Editing a minibinder against PhnH

The starting design is a helical minibinder of 73 residues. Its target is PhnH, a subunit of alpha-D-ribose 1-methylphosphonate 5-triphosphate synthase from Gammaproteobacteria. All structures and binding effects described here are computed, not measured.

Target sequence: MNSIALQIGFQEPVTDAQQVFRSLLKVMSEPGVIESLDQATTLETLCPAAFSTCLALLDSTTRIWLAEPFNSDAVAKNLSFHTGCRLTQTVGEADFVLCRADQLPQLDQLKRGSAEYPDRGCTLLVQVDQISDTALPESTVLRLQGPGIPGQRTLAISSLPRELIHYLTGRPDPFPLGLDIVLLADNVVTAIPRTTRVEVN

Starting design: MISLEELVKVLRKNFGNKDDLDPSAAIMLAKFLRRALESGVVDEAMIKEFLKNPNPEKLEELIELIKEKRRRR

The binder's second helix supplies much of the interface, laying A25, M28, L29 and F32 against a largely hydrophobic patch made of target F21, L24, L25, M28 and S29. Its fourth helix runs past target V14, A17 and F21, with salt bridges to target R22 and D59. From the first helix, L4 rests on the target's Y117–D119 loop. Edits always refer to the binder, and each variant is built on the running best.

1. Does M28Y rate as positive, negative or null for predicted affinity? Null, most likely. The methionine in helix 2 sits against target L24, L25 and M28, and tyrosine keeps those neighbours while also reaching target F21 and L57. The patch seems to have room for a ring without rewarding it, so the starting design stays.

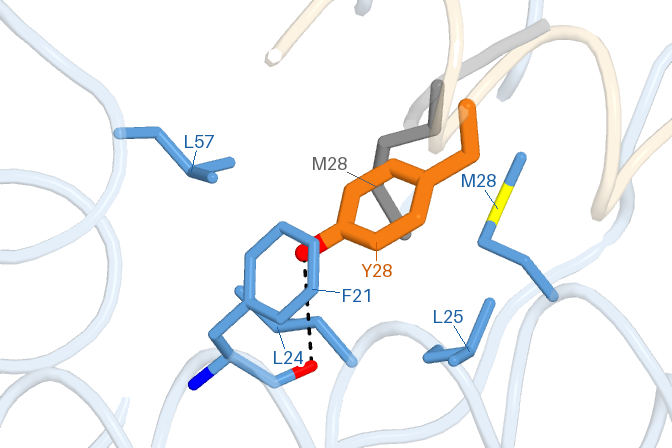
M28Y among target F21, L24, L25, M28 and L57, with the old side chain gray, the new one orange and target residues blue. The close-ups each come from a single predicted structure, whose polar contacts are dashed; only those that persist from model to model count as bonds in the text.

2. Which direction does affinity for the target move with L4P? Upward, by prediction. Leucine touches target Y117, P118 and D119, whereas proline keeps only Y117 and D119. Elsewhere, binder F15 meets target L25, binder I27 meets target R194, and binder S24 hydrogen-bonds to target T195. Proline often suits the first turn of a helix and may help the binder settle. L4P is carried forward.

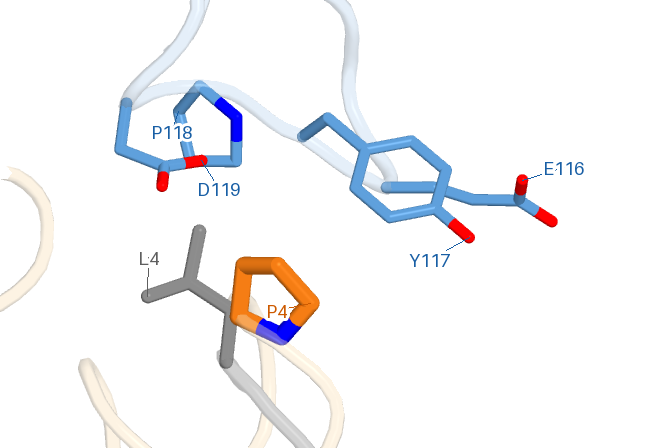
L4P beside target E116, Y117, P118 and D119.

3. Is the combination of P4F, I27F, R35I and E64D deleterious to binding? Yes, it is predicted to be. F4 trades target Y117 for P118, while F27 leaves target D119 and R194 and picks up P176. I35 cannot keep arginine's salt bridge to target D95, although D64 adds a hydrogen bond to target Q18. No single edit can take the blame, and the set is dropped.

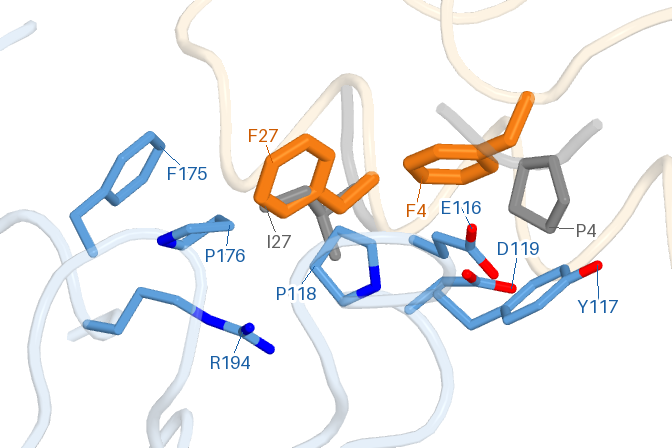
I27F and P4F with target Y117, P118, D119, F175, P176 and R194.

4. Which binds more strongly, the running best or a variant with E5I, P23R, R34Q and S39A? The running best is computed to be stronger, and it stays. I5 gains contact with target P118, R23 still lies on target F175, Q34 removes a positive charge near target R120, and A39 only grazes the target, as serine does. Binder F15 loses target L25. Replacing a rigid proline at the start of helix 2 may be costly, but that edit is not isolated.

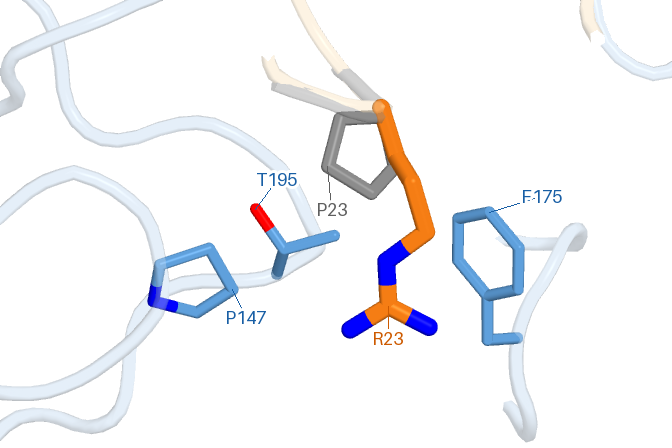
P23R near target P147, F175 and T195.

5. Which direction does binding move with P4D, F15N, P23L and R72N? Downward in the model, and the binder shifts on the target. D4 gives up proline's packing and brings a negative charge close to target D119, while N15 lets go of target L25. L23 spreads beyond target F175 to P118, P176 and R194, and position 72 has no lasting contact either way. With the pose moving too, the cause is hard to assign. The variant is set aside.

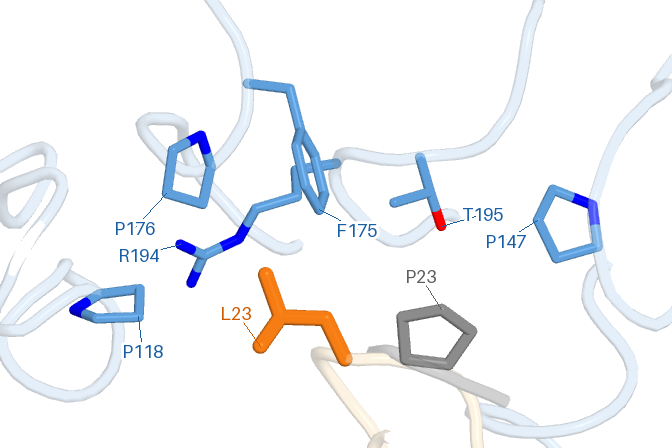
P23L among target P118, P147, F175, P176 and R194.

6. Is R71M positive, negative or null for modelled affinity? Most likely positive. The arginine near the end of helix 4 has no steady partner, but methionine settles on target P13. Other contacts rearrange, with binder L11 reaching target L25 and binder M28 leaving target F21. A flexible nonpolar side chain plausibly suits the proline ring better than a charged one does. R71M joins the running best.

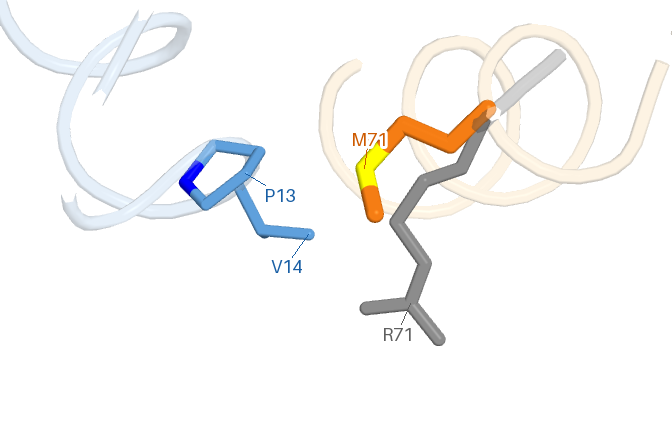
R71M next to target P13 and V14.

7. Which way does affinity move with E64D alone? Sharply downward, according to the prediction. Both acids touch target V14 from helix 4, so the local contacts do not explain the drop. Farther away, binder L11 and F15 lose target L25, while a few other contacts return. Aspartate is shorter and less comfortable in a helix, which might disturb the fit in this particular sequence. The running best keeps E64.

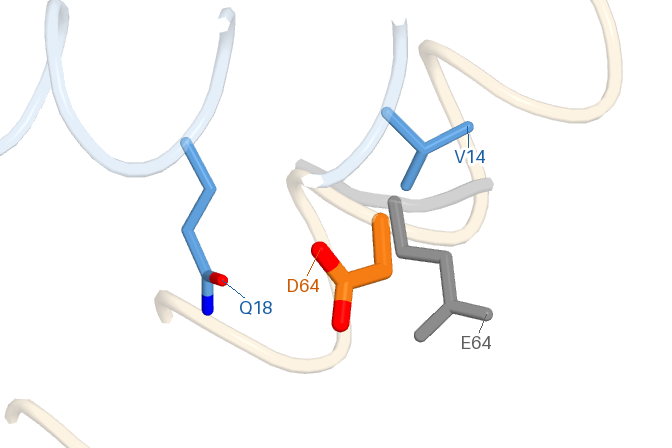
E64D beside target V14 and Q18.

8. Are L21K, R35Q, E64D and K67I together deleterious to binding? No, they are predicted to be advantageous. K21 adds a salt bridge to target E30. Q35 exchanges a salt bridge with target D95 for hydrogen bonds to target D59 and the L57 backbone. D64 leaves target V14 to hydrogen-bond with Q18 and pair with R22, and I67 lies against target A17, Q18 and F21. All four are carried forward and share the credit. Since E64D alone fares so badly, its companions apparently either change its effect or outweigh it.

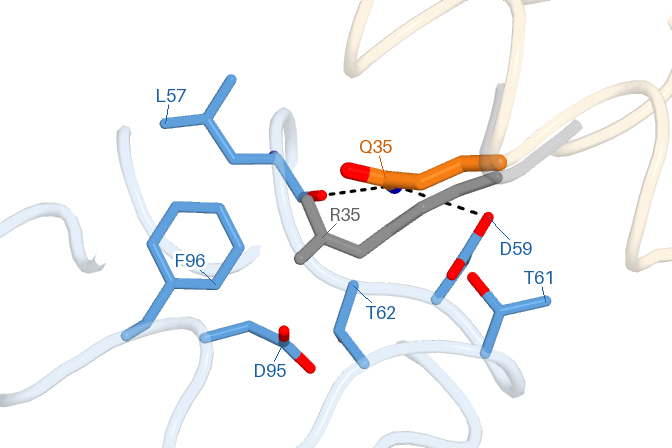
R35Q with target L57, D59, T62 and D95.

9. How does A25G rank against the running best? The two look equivalent in predicted binding. Alanine's methyl group nestles against target M28 and S29, which glycine only skims, and binder S24 loses its hydrogen bond to target T195. Neither interaction seems decisive here, and A25 stays.

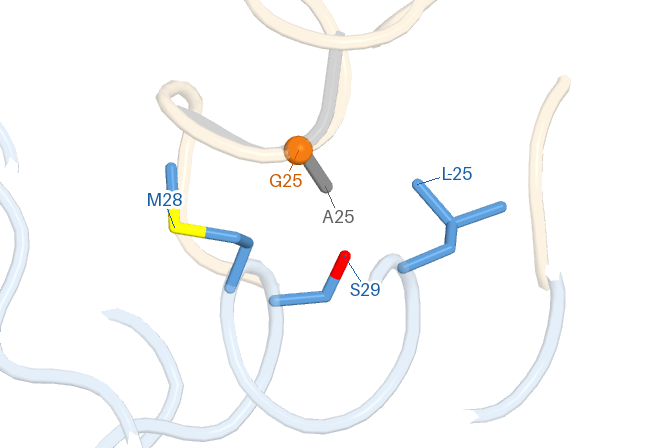
A25G facing target L25, M28 and S29.

10. Which direction does binding move with D20N, D22Y, I27W and D64H? Computed binding moves downward. Binder D22 hydrogen-bonds to target S29 through the backbone and also to target T195, whereas Y22 finds no steady contact. N20 loses a backbone hydrogen bond to target G148, H64 loses the salt bridge to target R22, and W27 swaps target F175 for P176. The missing polar links are a reasonable explanation, though their effects cannot be separated. None of these edits is kept.

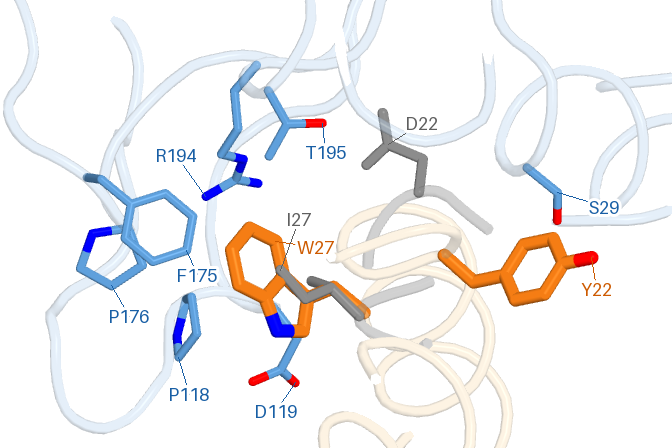
I27W and D22Y with target S29, P118, D119, F175, P176, R194 and T195.

11. Does M71I count as positive, negative or null for expected affinity? Probably null. Isoleucine covers target P13, V14 and A17, just as methionine now does. This suggests that the site asks for nonpolar surface more than for one exact shape. M71 remains.

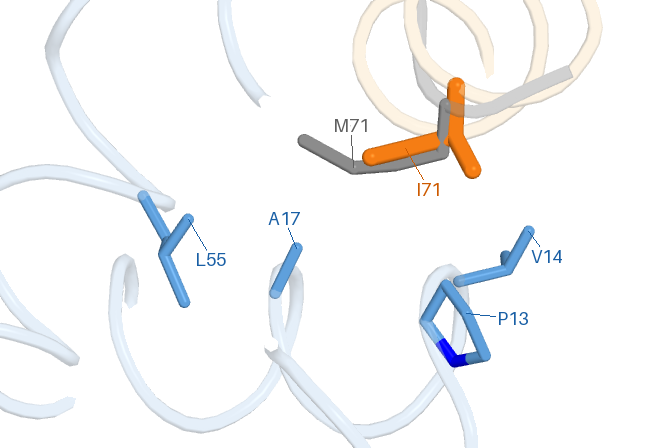
M71I against target P13, V14 and A17.

12. Where does affinity for the target go with F15H? Nowhere; the prediction stays about where it is. Phenylalanine reaches from a binder loop to target L25 and S29, while histidine merely brushes S29. Several weaker variants also lose the contact with target L25, but this result suggests that loss alone does not explain them. The running best keeps F15.

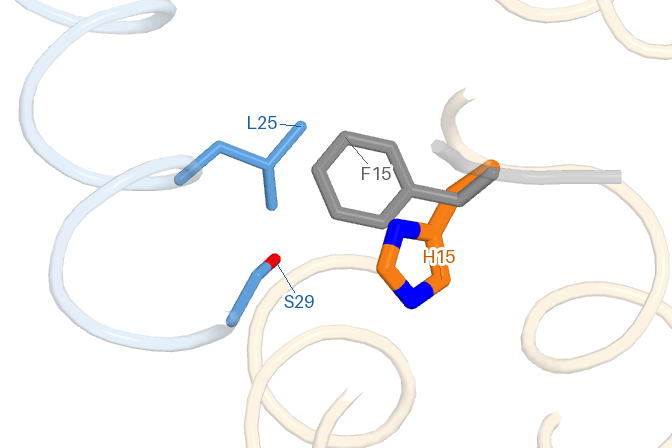
F15H near target L25 and S29.

13. Is the set P4E, S24A, K31Y and E38K deleterious to binding? No, it is modelled as neutral. E4 touches target Y117 and D119 despite sharing the latter's charge. A24 keeps target P193 but cannot make serine's hydrogen bond to T195. Y31 replaces hydrogen bonds to the target backbone at D95 and G121 with one to T62, and K38 rests on target T61 as glutamate does. The changes may be small or may cancel, and none is adopted.

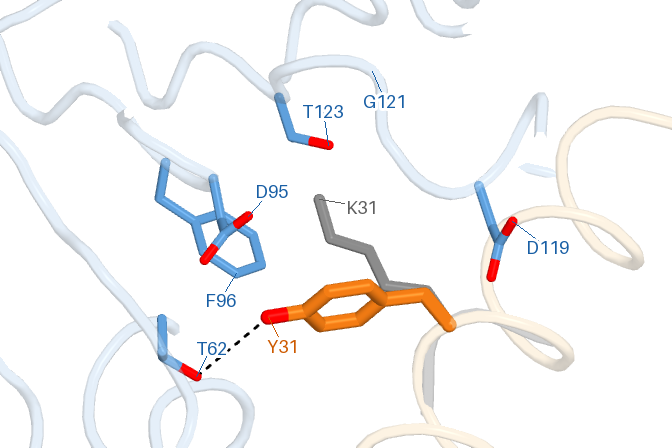
K31Y among target T62, D95, F96 and G121.

14. Which direction does binding move with E60D? Predicted binding stays flat. Glutamate in helix 4 now hardly reaches target R22, whereas aspartate forms both a salt bridge and a backbone hydrogen bond with it. The cost of taking charged groups out of water may offset the new pairing. E60 stays.

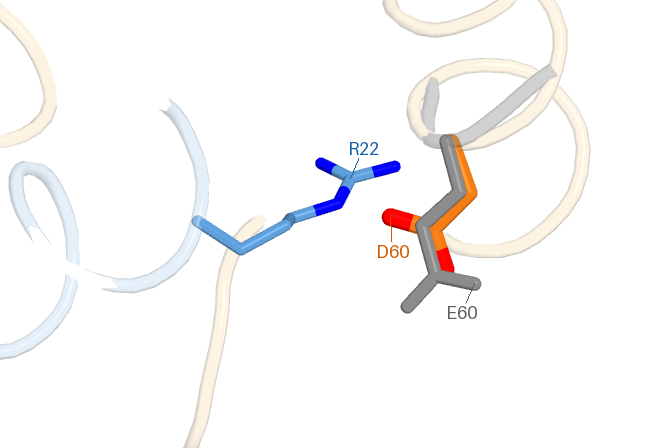
E60D beside target R22.

15. Which binds more strongly, the R72N variant or the running best? Neither; they are computed to be about equal. Both side chains sit at the end of helix 4 with only a glancing contact to target V14, so there is probably little to gain or lose. R72 is retained.

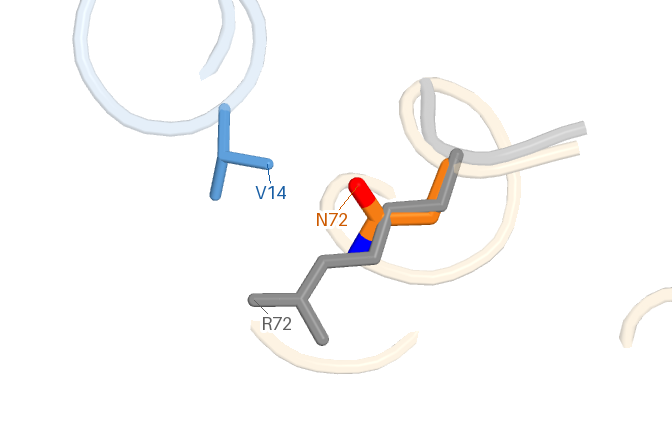
R72N near target V14.

The best design overall is variant 8, which carries L4P, L21K, R35Q, E64D, K67I and R71M. It is predicted to bind far better than the starting design, and its interface is modelled with confidence.

Final design: MISPEELVKVLRKNFGNKDDKDPSAAIMLAKFLRQALESGVVDEAMIKEFLKNPNPEKLEELIDLIIEKRMRR

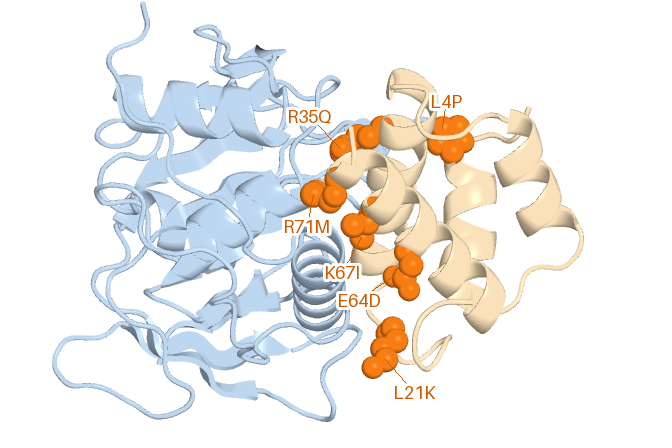
The final complex, with the target pale blue, the binder pale orange and side chains that differ from the start shown as orange spheres.

So what does PhnH want from a binder? The predictions favor a nonpolar centre, with binder M28, L29, F32, I63 and I67 gathered around target F21, and binder P23 and I27 on target F175. Two single edits give the clearest guidance: proline at binder position 4, beside target Y117, and a nonpolar side chain at 71, over target P13, where methionine and isoleucine serve about equally.

Around that centre, the favored design uses polar partners: binder D20 and D22 for backbone hydrogen bonds, K21 for target E30, Q35 for target D59, and D64 for target Q18 and R22. Support for these comes from grouped edits, and D64 is favored only in the company of K21, Q35 and I67.

The predictions argue against E64D alone and, less directly, against combinations that put large aromatics at binder positions 22 or 27 or replace P23. Extra contacts from tyrosine at 28 or aspartate at 60 bring no expected gain in affinity, so a busier interface is not in itself a reason to keep an edit.